The target is a jacalin-type lectin domain-containing protein from Flavobacteriales.

Target sequence: MNHYIIKSIGGGGGSLFDMSTVQSVGIHAGKYVDQIIINGVTHGGGGGDNDGTLILEDDEFVERIDYRAGKYIDYIKFTTNKNRSIAGGGRGGSENTIDGKLIAISGQSGEYVDSLNFLLETN

Starting nanobody, numbered sequentially along the chain: QWQLVESGGGLVQAGGSLRLSCTASGFISGTLLIGWYRQTAGNEREWVAFIFSGGATLYADSVKGRFTISRDNAKNTVYLQMNSLKPEDTAVYYCAALGRGSTTSSWGQGTPVTVSS

Predicted complex (target, then binder):
């Protein structure tokens, strides 16, 4: 019954980083998302303000992603099944929402986060 | 364009083992994971296991502890080692690659597995 999909957002620039399951996520951002930090591993450049780190609790998972994207990820917000969230970025691009249980993240990055790929479990 | 070719299926007694192979015939840029799925008389393909490009793995609850997914990058091949097989594991097994920007998986032809009681 469980279905898995990859949803991809953002542009084609930057260099690939490998897909990892998610135990924590951090964001540094300004006009764009400068860094995404997955399980303590940083992807992206050195700019942006520290928007914090969300460490998932037992039985906690991200179930909704709100984003704005174009050539880069302009804005991202992760919201969990326990109504905790982390967000960062600017107002560029068009607003969109992804629903599903987030299993893993990969992407492409350089001076910013260029793109993200989400492995999602949907029902 | 690359293709995935499944092999290793067959007829086996309950409690037995099989190893399935999934070999890419070419290179596909942007593959993020390779997965095994199976399809029974119910007509829905059911997820079995994933192996990520970085080496991490995930399994469906119904196969945890019995099946192992692994990869040999030199041979461009992903394996599914299936141990302690049950009649309920009877299905056509498919491998698929999931990549960036894809809304559909790239499917192989399938390899039938029959587990007799």
């Amino acid at each position: 019954m469980n279905h898995y999909i990859i949803k991809s957002i953002g542009g084609g620039g930057g260099s690939l980083f490998d897909m990892s399951t998610v135990q924590s996520v951090g964001i540094h951002a300004g006009k764009y998302v400068d860094q995404i930090i997955i399980n303590g591993v940083t992807h992206g450049g050195g700019g942006g303000d520290n928007d914090g780190t969300l460490i998932l609790e037992d039985d906690e998972f991200v179930e909704r992603i709100d984003y704005r994207a174009g050539k880069y990820i302009d804005y991202i917000k992760f919201t969990t099944n326990k109504n905790r969230s982390i967000a960062g970025g600017g107002r560029g691009g068009s607003e969109n929402t992804i629903d599903g249980k987030l299993i893993a993240i990969s992407g492409q990055s350089g001076e910013y986060v260029d793109s993200l790929n989400f492995l999602l479990e949907t029902n | 364009q690359w293709q995935l070719v499944e092999s290793g299926g067959g007829l086996v007694q309950a409690g037995g083992s099989l190893r399935l192979s999934c070999t890419a015939s070419g290179f596909i840029s942007g593959t993020l994971l390779i997965g095994w799925y199976r399809q029974t008389a119910g007509n829905e393909r059911e997820w079995v296991a994933f192996i990520f490009s970085g080496g991490a793995t995930l399994y469906a609850d119904s196969v945890k502890g019995r099946f192992t997914i692994s990869r040999d990058n030199a041979k461009n091949t992903v394996y599914l080692q299936m141990n302690s097989l049950k009649p309920e594991d009877t299905a056509v097994y498919y491998c698929a690659a999931l990549g960036r920007g894809s809304t559909t998986s790239s499917w192989g032809q399938g390899t039938p597995v029959t587990v007799s009681s």

All structures here are computer models, and all binding outcomes are predicted from them rather than measured.

## Round 1: F50I

With F50I in CDR2, is the binder predicted to retain, exceed or fall short of the starting design's binding?

Result: It falls far short. F50 rests against target Y4 and L119, whereas the isoleucine variant cannot be placed reliably on the target. A broad aromatic ring probably covers this hydrophobic patch in a way that a smaller, branched side chain cannot. The starting design remains the incumbent, the best so far and the basis for the next substitution.

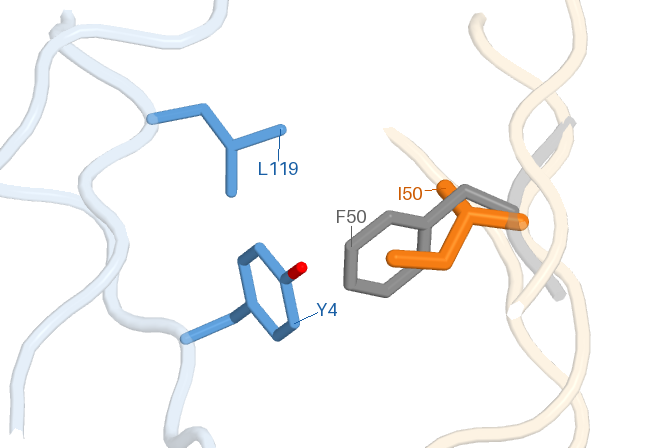
F50I near target Y4 and L119, with the variant laid onto the earlier pose, the old side chain gray, the new one orange and target residues blue. Throughout, dashed lines are the polar contacts of just the one model drawn; the text goes by what most predictions agree on, which may be fewer bonds.

## Round 2: L58A

Could L58A in CDR2 give the binder a tighter predicted hold on the target?

Result: No, a far looser one. L58 only grazes target I103, yet alanine leaves the binder without a dependable binding position. So light a contact does not explain the loss, though leucine may support neighbouring binder side chains.

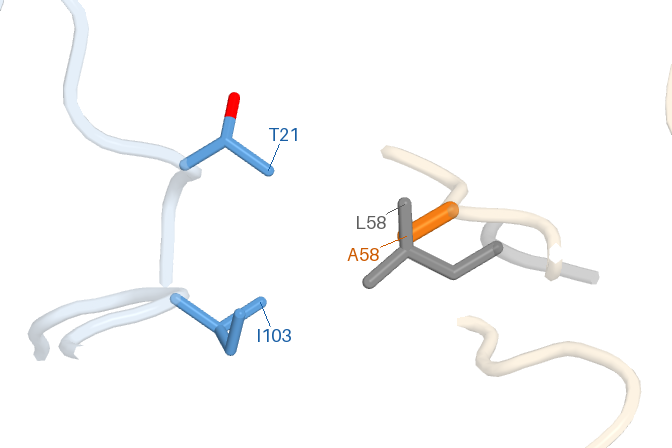
L58A with target T21 and I103.

## Round 3: G54Y

Weaker or stronger in predicted binding: the binder with G54Y in CDR2?

Result: Neither. Glycine brushes target D18, while tyrosine lies against D18, M19 and S20 and hydrogen-bonds to the M19 backbone. Binder L98 also gains contact with target Y4 and I5. The added contacts bring no clear benefit, perhaps because giving up glycine's backbone freedom offsets them, and G54 stays.

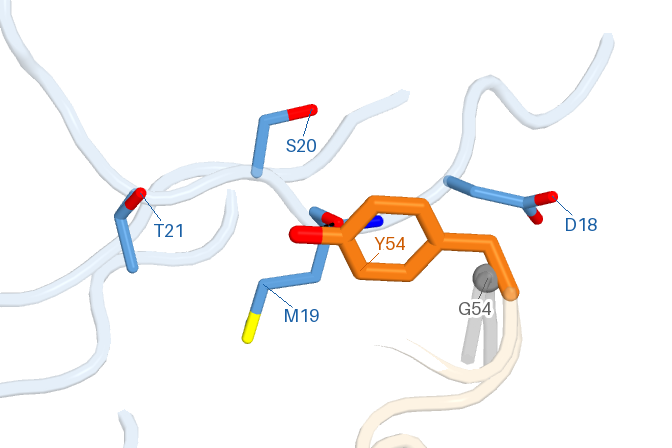
G54Y beside target D18, M19, S20 and T21.

## Round 4: L32K

How does L32K in CDR1 compare with the incumbent in predicted affinity?

Result: It falls far below the incumbent. L32 sits against target I6, M19 and N117, and with lysine no convincing complex emerges. The likely cost is placing a charge in a largely hydrophobic spot.

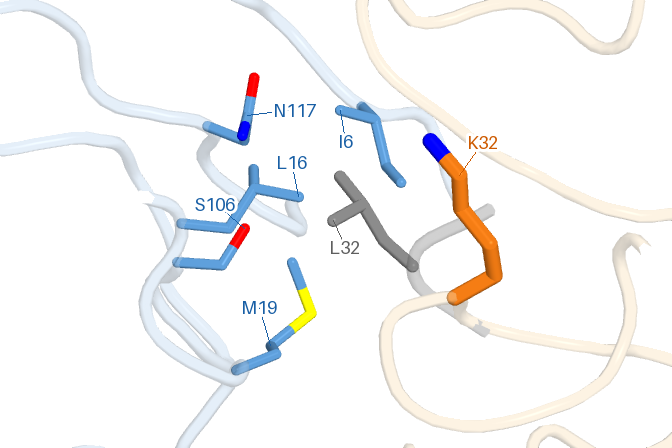
L32K among target I6, L16, M19, S106 and N117.

## Round 5: R100W

Does R100W in CDR3 retain, exceed or fall short of the incumbent's modelled binding?

Result: It falls well short, by a large margin. R100 leans on target N117, but the tryptophan variant's placement is uncertain. This polar part of the target may suit a flexible hydrogen-bond donor better than a rigid, bulky ring.

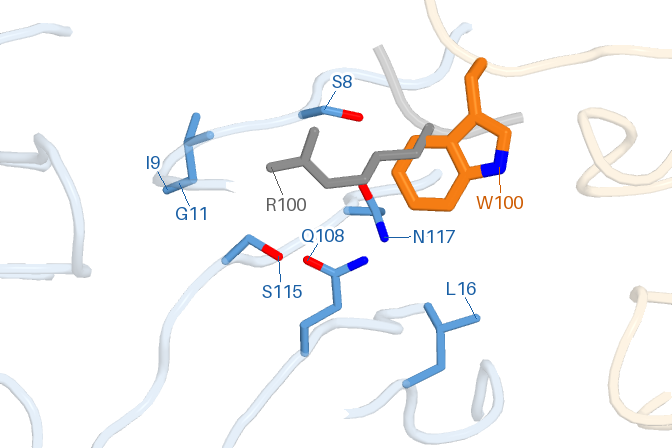
R100W with nearby target residues including S8, Q108, S115 and N117.

## Round 6: L32I

Could L32I in CDR1 tighten the binder's predicted hold?

Result: No, the hold loosens. Isoleucine keeps leucine's contacts with target I6 and N117 but loses M19. New contacts elsewhere, from binder E44 to the target M1 backbone, binder L58 to target T21 and binder L98 to target Y4, do not compensate. Since both side chains are equally large and hydrophobic, shape appears to matter here.

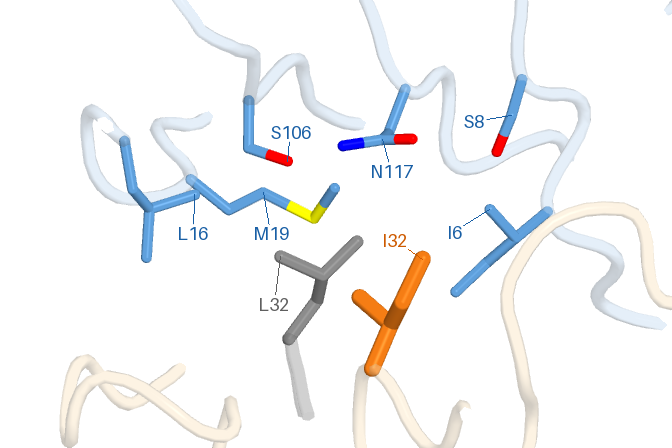
L32I with target residues including I6, M19 and N117.

## Round 7: L33I

Is the binder with L33I in CDR1 expected to be weaker or stronger?

Result: Neither. Leucine touches target L119, and isoleucine reaches I6 and M19 as well. This position seems more tolerant of a change in branching than its neighbour, but there is no clear gain and L33 stays.

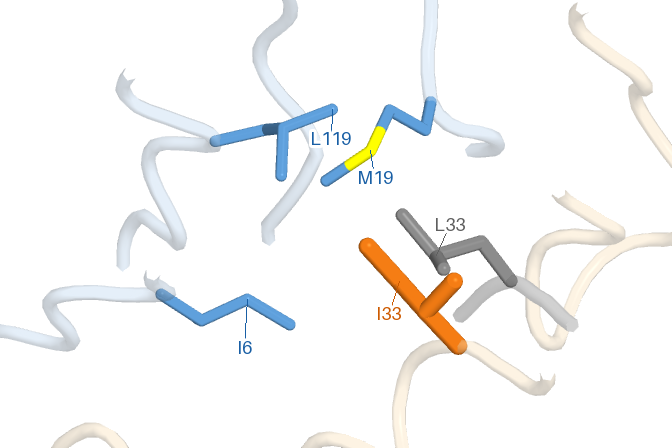
L33I facing target I6, M19 and L119.

## Round 8: L98Y

How does the computed affinity with L98Y in CDR3 compare with the incumbent's?

Result: The variant outperforms the incumbent, and L98Y is carried forward. Both residues lie against target I6, so the contacts alone do not explain the gain. Tyrosine may fit the target's strand surface better, offering a flat ring and a hydroxyl able to form hydrogen bonds.

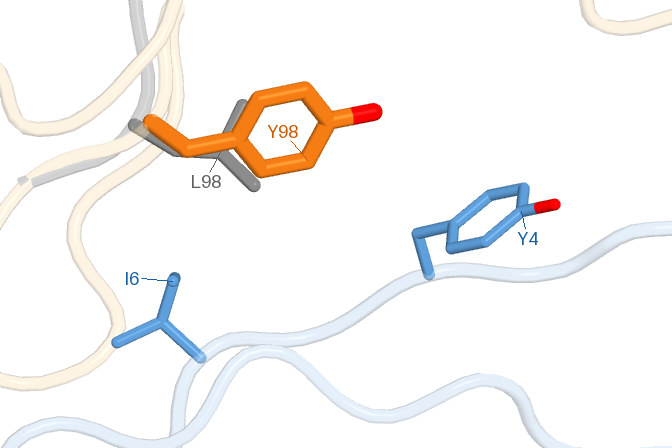
L98Y beside target Y4 and I6.

## Round 9: G101N

Is G101N in CDR3 predicted to retain, exceed or fall short of the new incumbent's binding?

Result: It exceeds it, and G101N joins L98Y in the incumbent. Glycine hydrogen-bonds through its backbone to target S8. Asparagine keeps that bond, rests against S8, bonds through its side chain to the S8 backbone, and pairs its own backbone with that of target I6. Binder S102 also meets I6. A short polar side chain seems well suited to securing CDR3 along this strand.

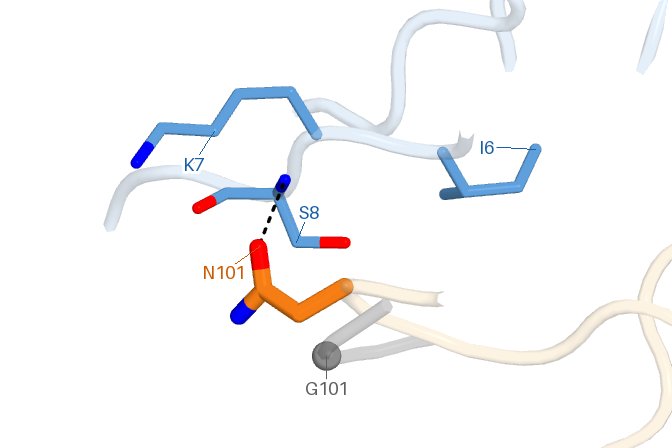
G101N along target I6, K7 and S8.

## Round 10: N101Y

Could N101Y, at the same CDR3 position, give a tighter modelled hold?

Result: No, a looser one. Tyrosine still touches target S8 and bonds to it through the binder backbone, but asparagine's bonds to the target backbone at I6 and S8 disappear. Binder S102 trades its packing against I6 for a hydrogen bond to that residue's backbone. The ring apparently cannot stand in for the amide.

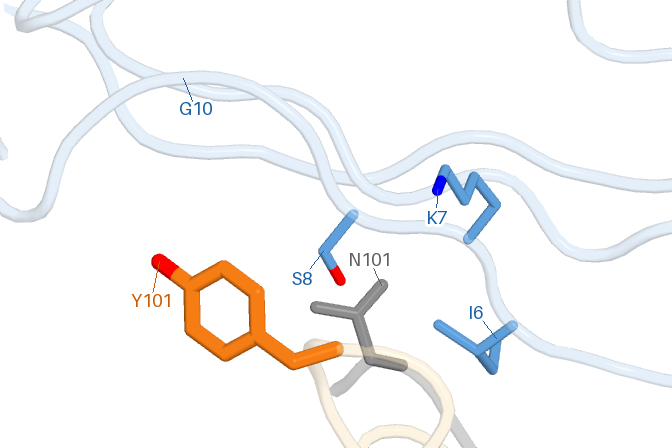
N101Y with target I6, K7, S8 and G10.

## Round 11: N101R

Weaker or stronger, as predicted: the binder with N101R in CDR3?

Result: Weaker. Of asparagine's contacts, arginine keeps only the bond from its backbone to target S8. Binder R100 loses target S8 and N117, and binder S102 no longer nestles against target I6, although binder L32, S53 and G54 gain contacts with target M19. Polarity alone seems insufficient, as arginine is probably too long to bond where asparagine does.

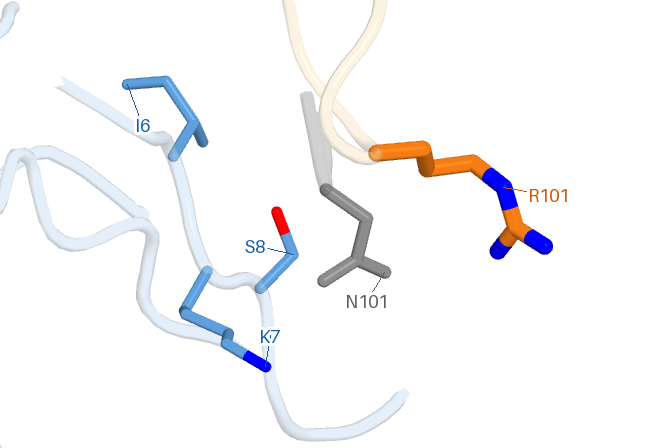
N101R near target I6, K7 and S8.

## Round 12: T103F

Where does T103F in CDR3 stand against the incumbent in expected affinity?

Result: Far below it. Threonine skims target I5, while phenylalanine finds no lasting partner. Binder S102 loses its packing against target I6, though binder L32 gains target M19 and binder R100 bonds to target Q108. These shifts do not account for so large a drop; the bulky ring may disturb the shape of CDR3.

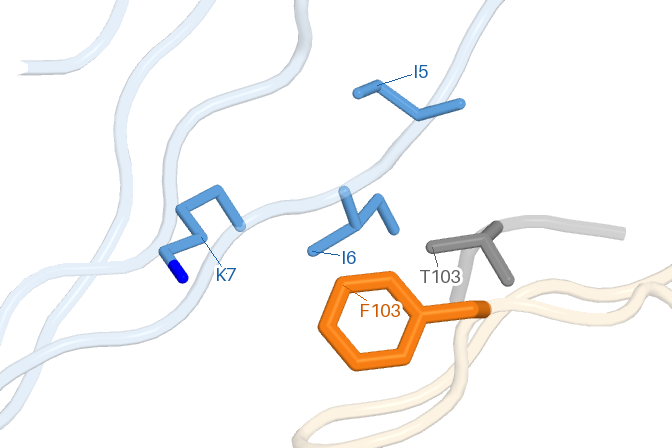
T103F with target I5, I6 and K7.

## Round 13: S105P

Does S105P in CDR3 retain, exceed or fall short of the incumbent's predicted binding?

Result: It exceeds it, so the incumbent now carries L98Y, G101N and S105P. Neither serine nor proline makes sustained contact with the target. Elsewhere, binder L33 gains target M19, binder S53 touches and hydrogen-bonds to target D18, and binder S102 loses its packing against target I6. The benefit is presumably indirect, with proline restricting the loop to a favorable shape.

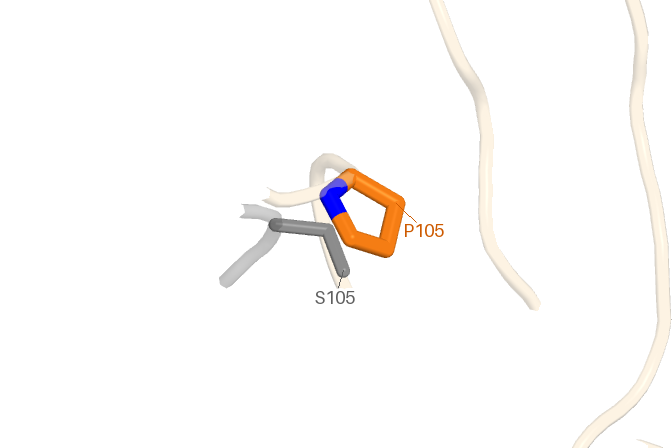
S105P, with no target residue near enough to be drawn.

## Round 14: N101F

Could N101F in CDR3 be expected to tighten the binder's hold?

Result: No, it loosens it. Phenylalanine gives up all of asparagine's contacts with target I6 and S8. Binder R100 shifts from target S8 toward Q108 and N117, binder L32 replaces L33 against target M19, and binder S53 loses its packing against target D18. As with tyrosine and arginine, the missing short amide is the likely cause.

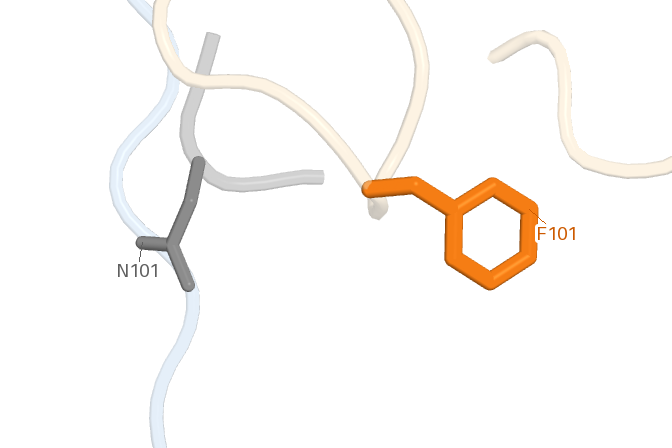
N101F, with the old binder laid onto the new pose and no target residue near enough to be drawn.

## Round 15: L33V

Weaker or stronger in computed binding: the binder with L33V in CDR1?

Result: Neither, and L33 stays. Leucine now touches target I6, M19 and L119, and the shorter valine keeps M19 and L119. Binder S53 lets go of target D18, and binder Y98 loses a hydrogen bond that it makes to the target Y4 backbone in the incumbent. Together with L33I, this suggests that several aliphatic shapes serve here.

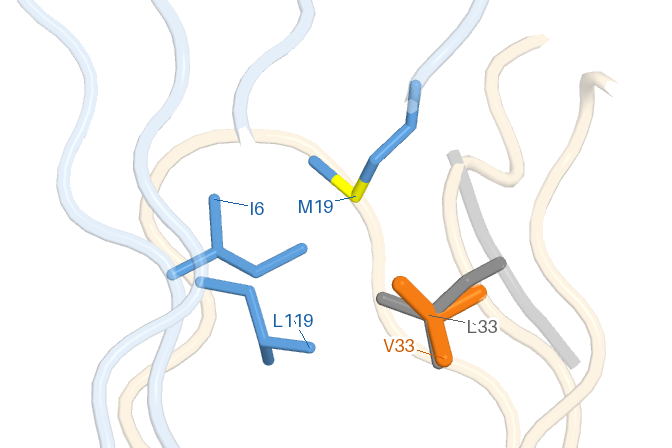
L33V facing target I6, M19 and L119.

## Round 16: S53H

How does S53H in CDR2 compare with the incumbent in modelled affinity?

Result: It matches it closely, and S53 stays. Serine touches target D18 and hydrogen-bonds to both D18 and the M19 backbone, whereas histidine only grazes L16 and D18. Binder L33 also loses target M19. Serine's bonds seem to add little, perhaps because water competes for this target loop.

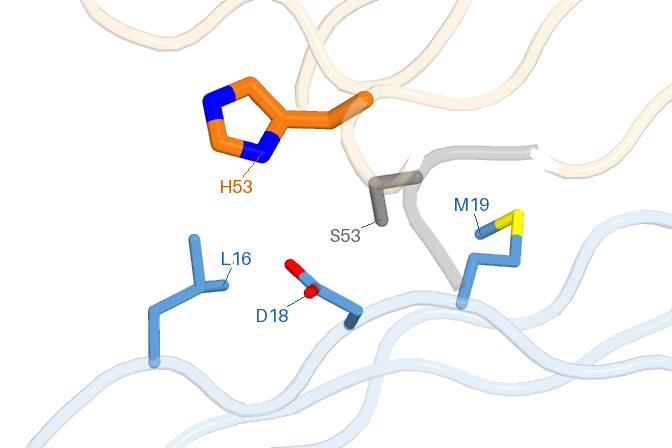
S53H near target L16, D18 and M19.

## Round 17: L32P

Is L32P in CDR1 expected to retain, exceed or fall short of the incumbent's binding?

Result: It falls far short. Leucine lies against target I6 and N117, while proline keeps no stable contact. Binder L33 loses target M19, and binder T103 gains target I5. Proline probably lacks leucine's reach and may also distort the CDR1 backbone.

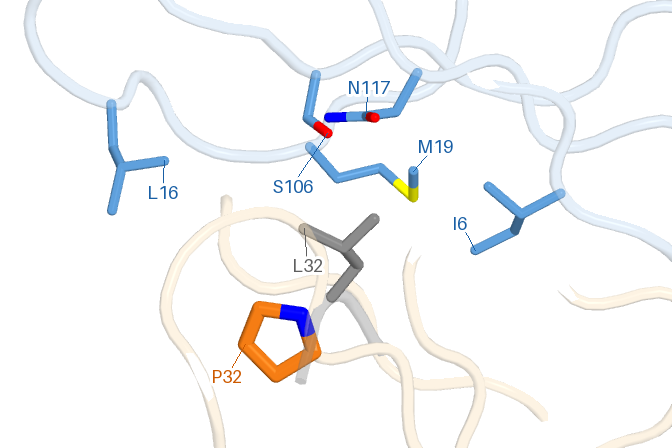
L32P among target I6, L16, M19, S106 and N117.

The best design overall combines L98Y, G101N and S105P. It is predicted to bind far better than the starting nanobody, and its interface is modelled with confidence.

Final sequence: QWQLVESGGGLVQAGGSLRLSCTASGFISGTLLIGWYRQTAGNEREWVAFIFSGGATLYADSVKGRFTISRDNAKNTVYLQMNSLKPEDTAVYYCAAYGRNSTTPSWGQGTPVTVSS

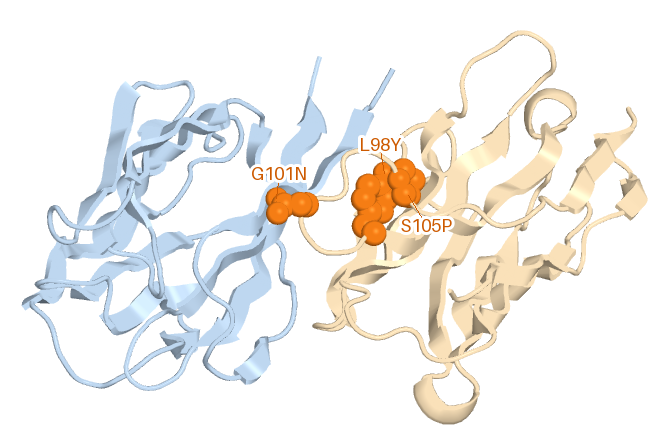
The final complex, with the target pale blue, the binder pale orange and the side chains from L98Y, G101N and S105P as orange spheres.

## What this target wants from a binder

The predictions favor a binder that covers the hydrophobic surface formed by target Y4, I6, M19 and L119. In the final model, binder W47, F50 and Y98 gather around Y4, binder L32, L33 and Y98 meet I6, and binder F52 spans M19 and L119. Phenylalanine is strongly preferred to isoleucine at binder position 50, and tyrosine is preferred to leucine at 98. Position 32 favors leucine over every alternative tried, while 33 accepts leucine, isoleucine or valine. W47 and F52 are not varied, so their importance is inferred from contacts alone.

The predictions also favor hydrogen bonds from CDR3 to the target strand running from I6 to S8. Asparagine does this best among the residues tried at binder position 101, alongside R100, which bonds to target N117. Residues with little or no target contact matter too: the models prefer proline to serine at binder position 105 and leucine to alanine at 58.

The changes to avoid, on these predictions, are lysine, proline or isoleucine at binder position 32, trimming F50 or L58, bulky aromatics at 100, 101 or 103, and arginine at 101. Gaining or losing contacts between binder positions 53 and 54 and the target loop around D18 makes little difference to predicted binding.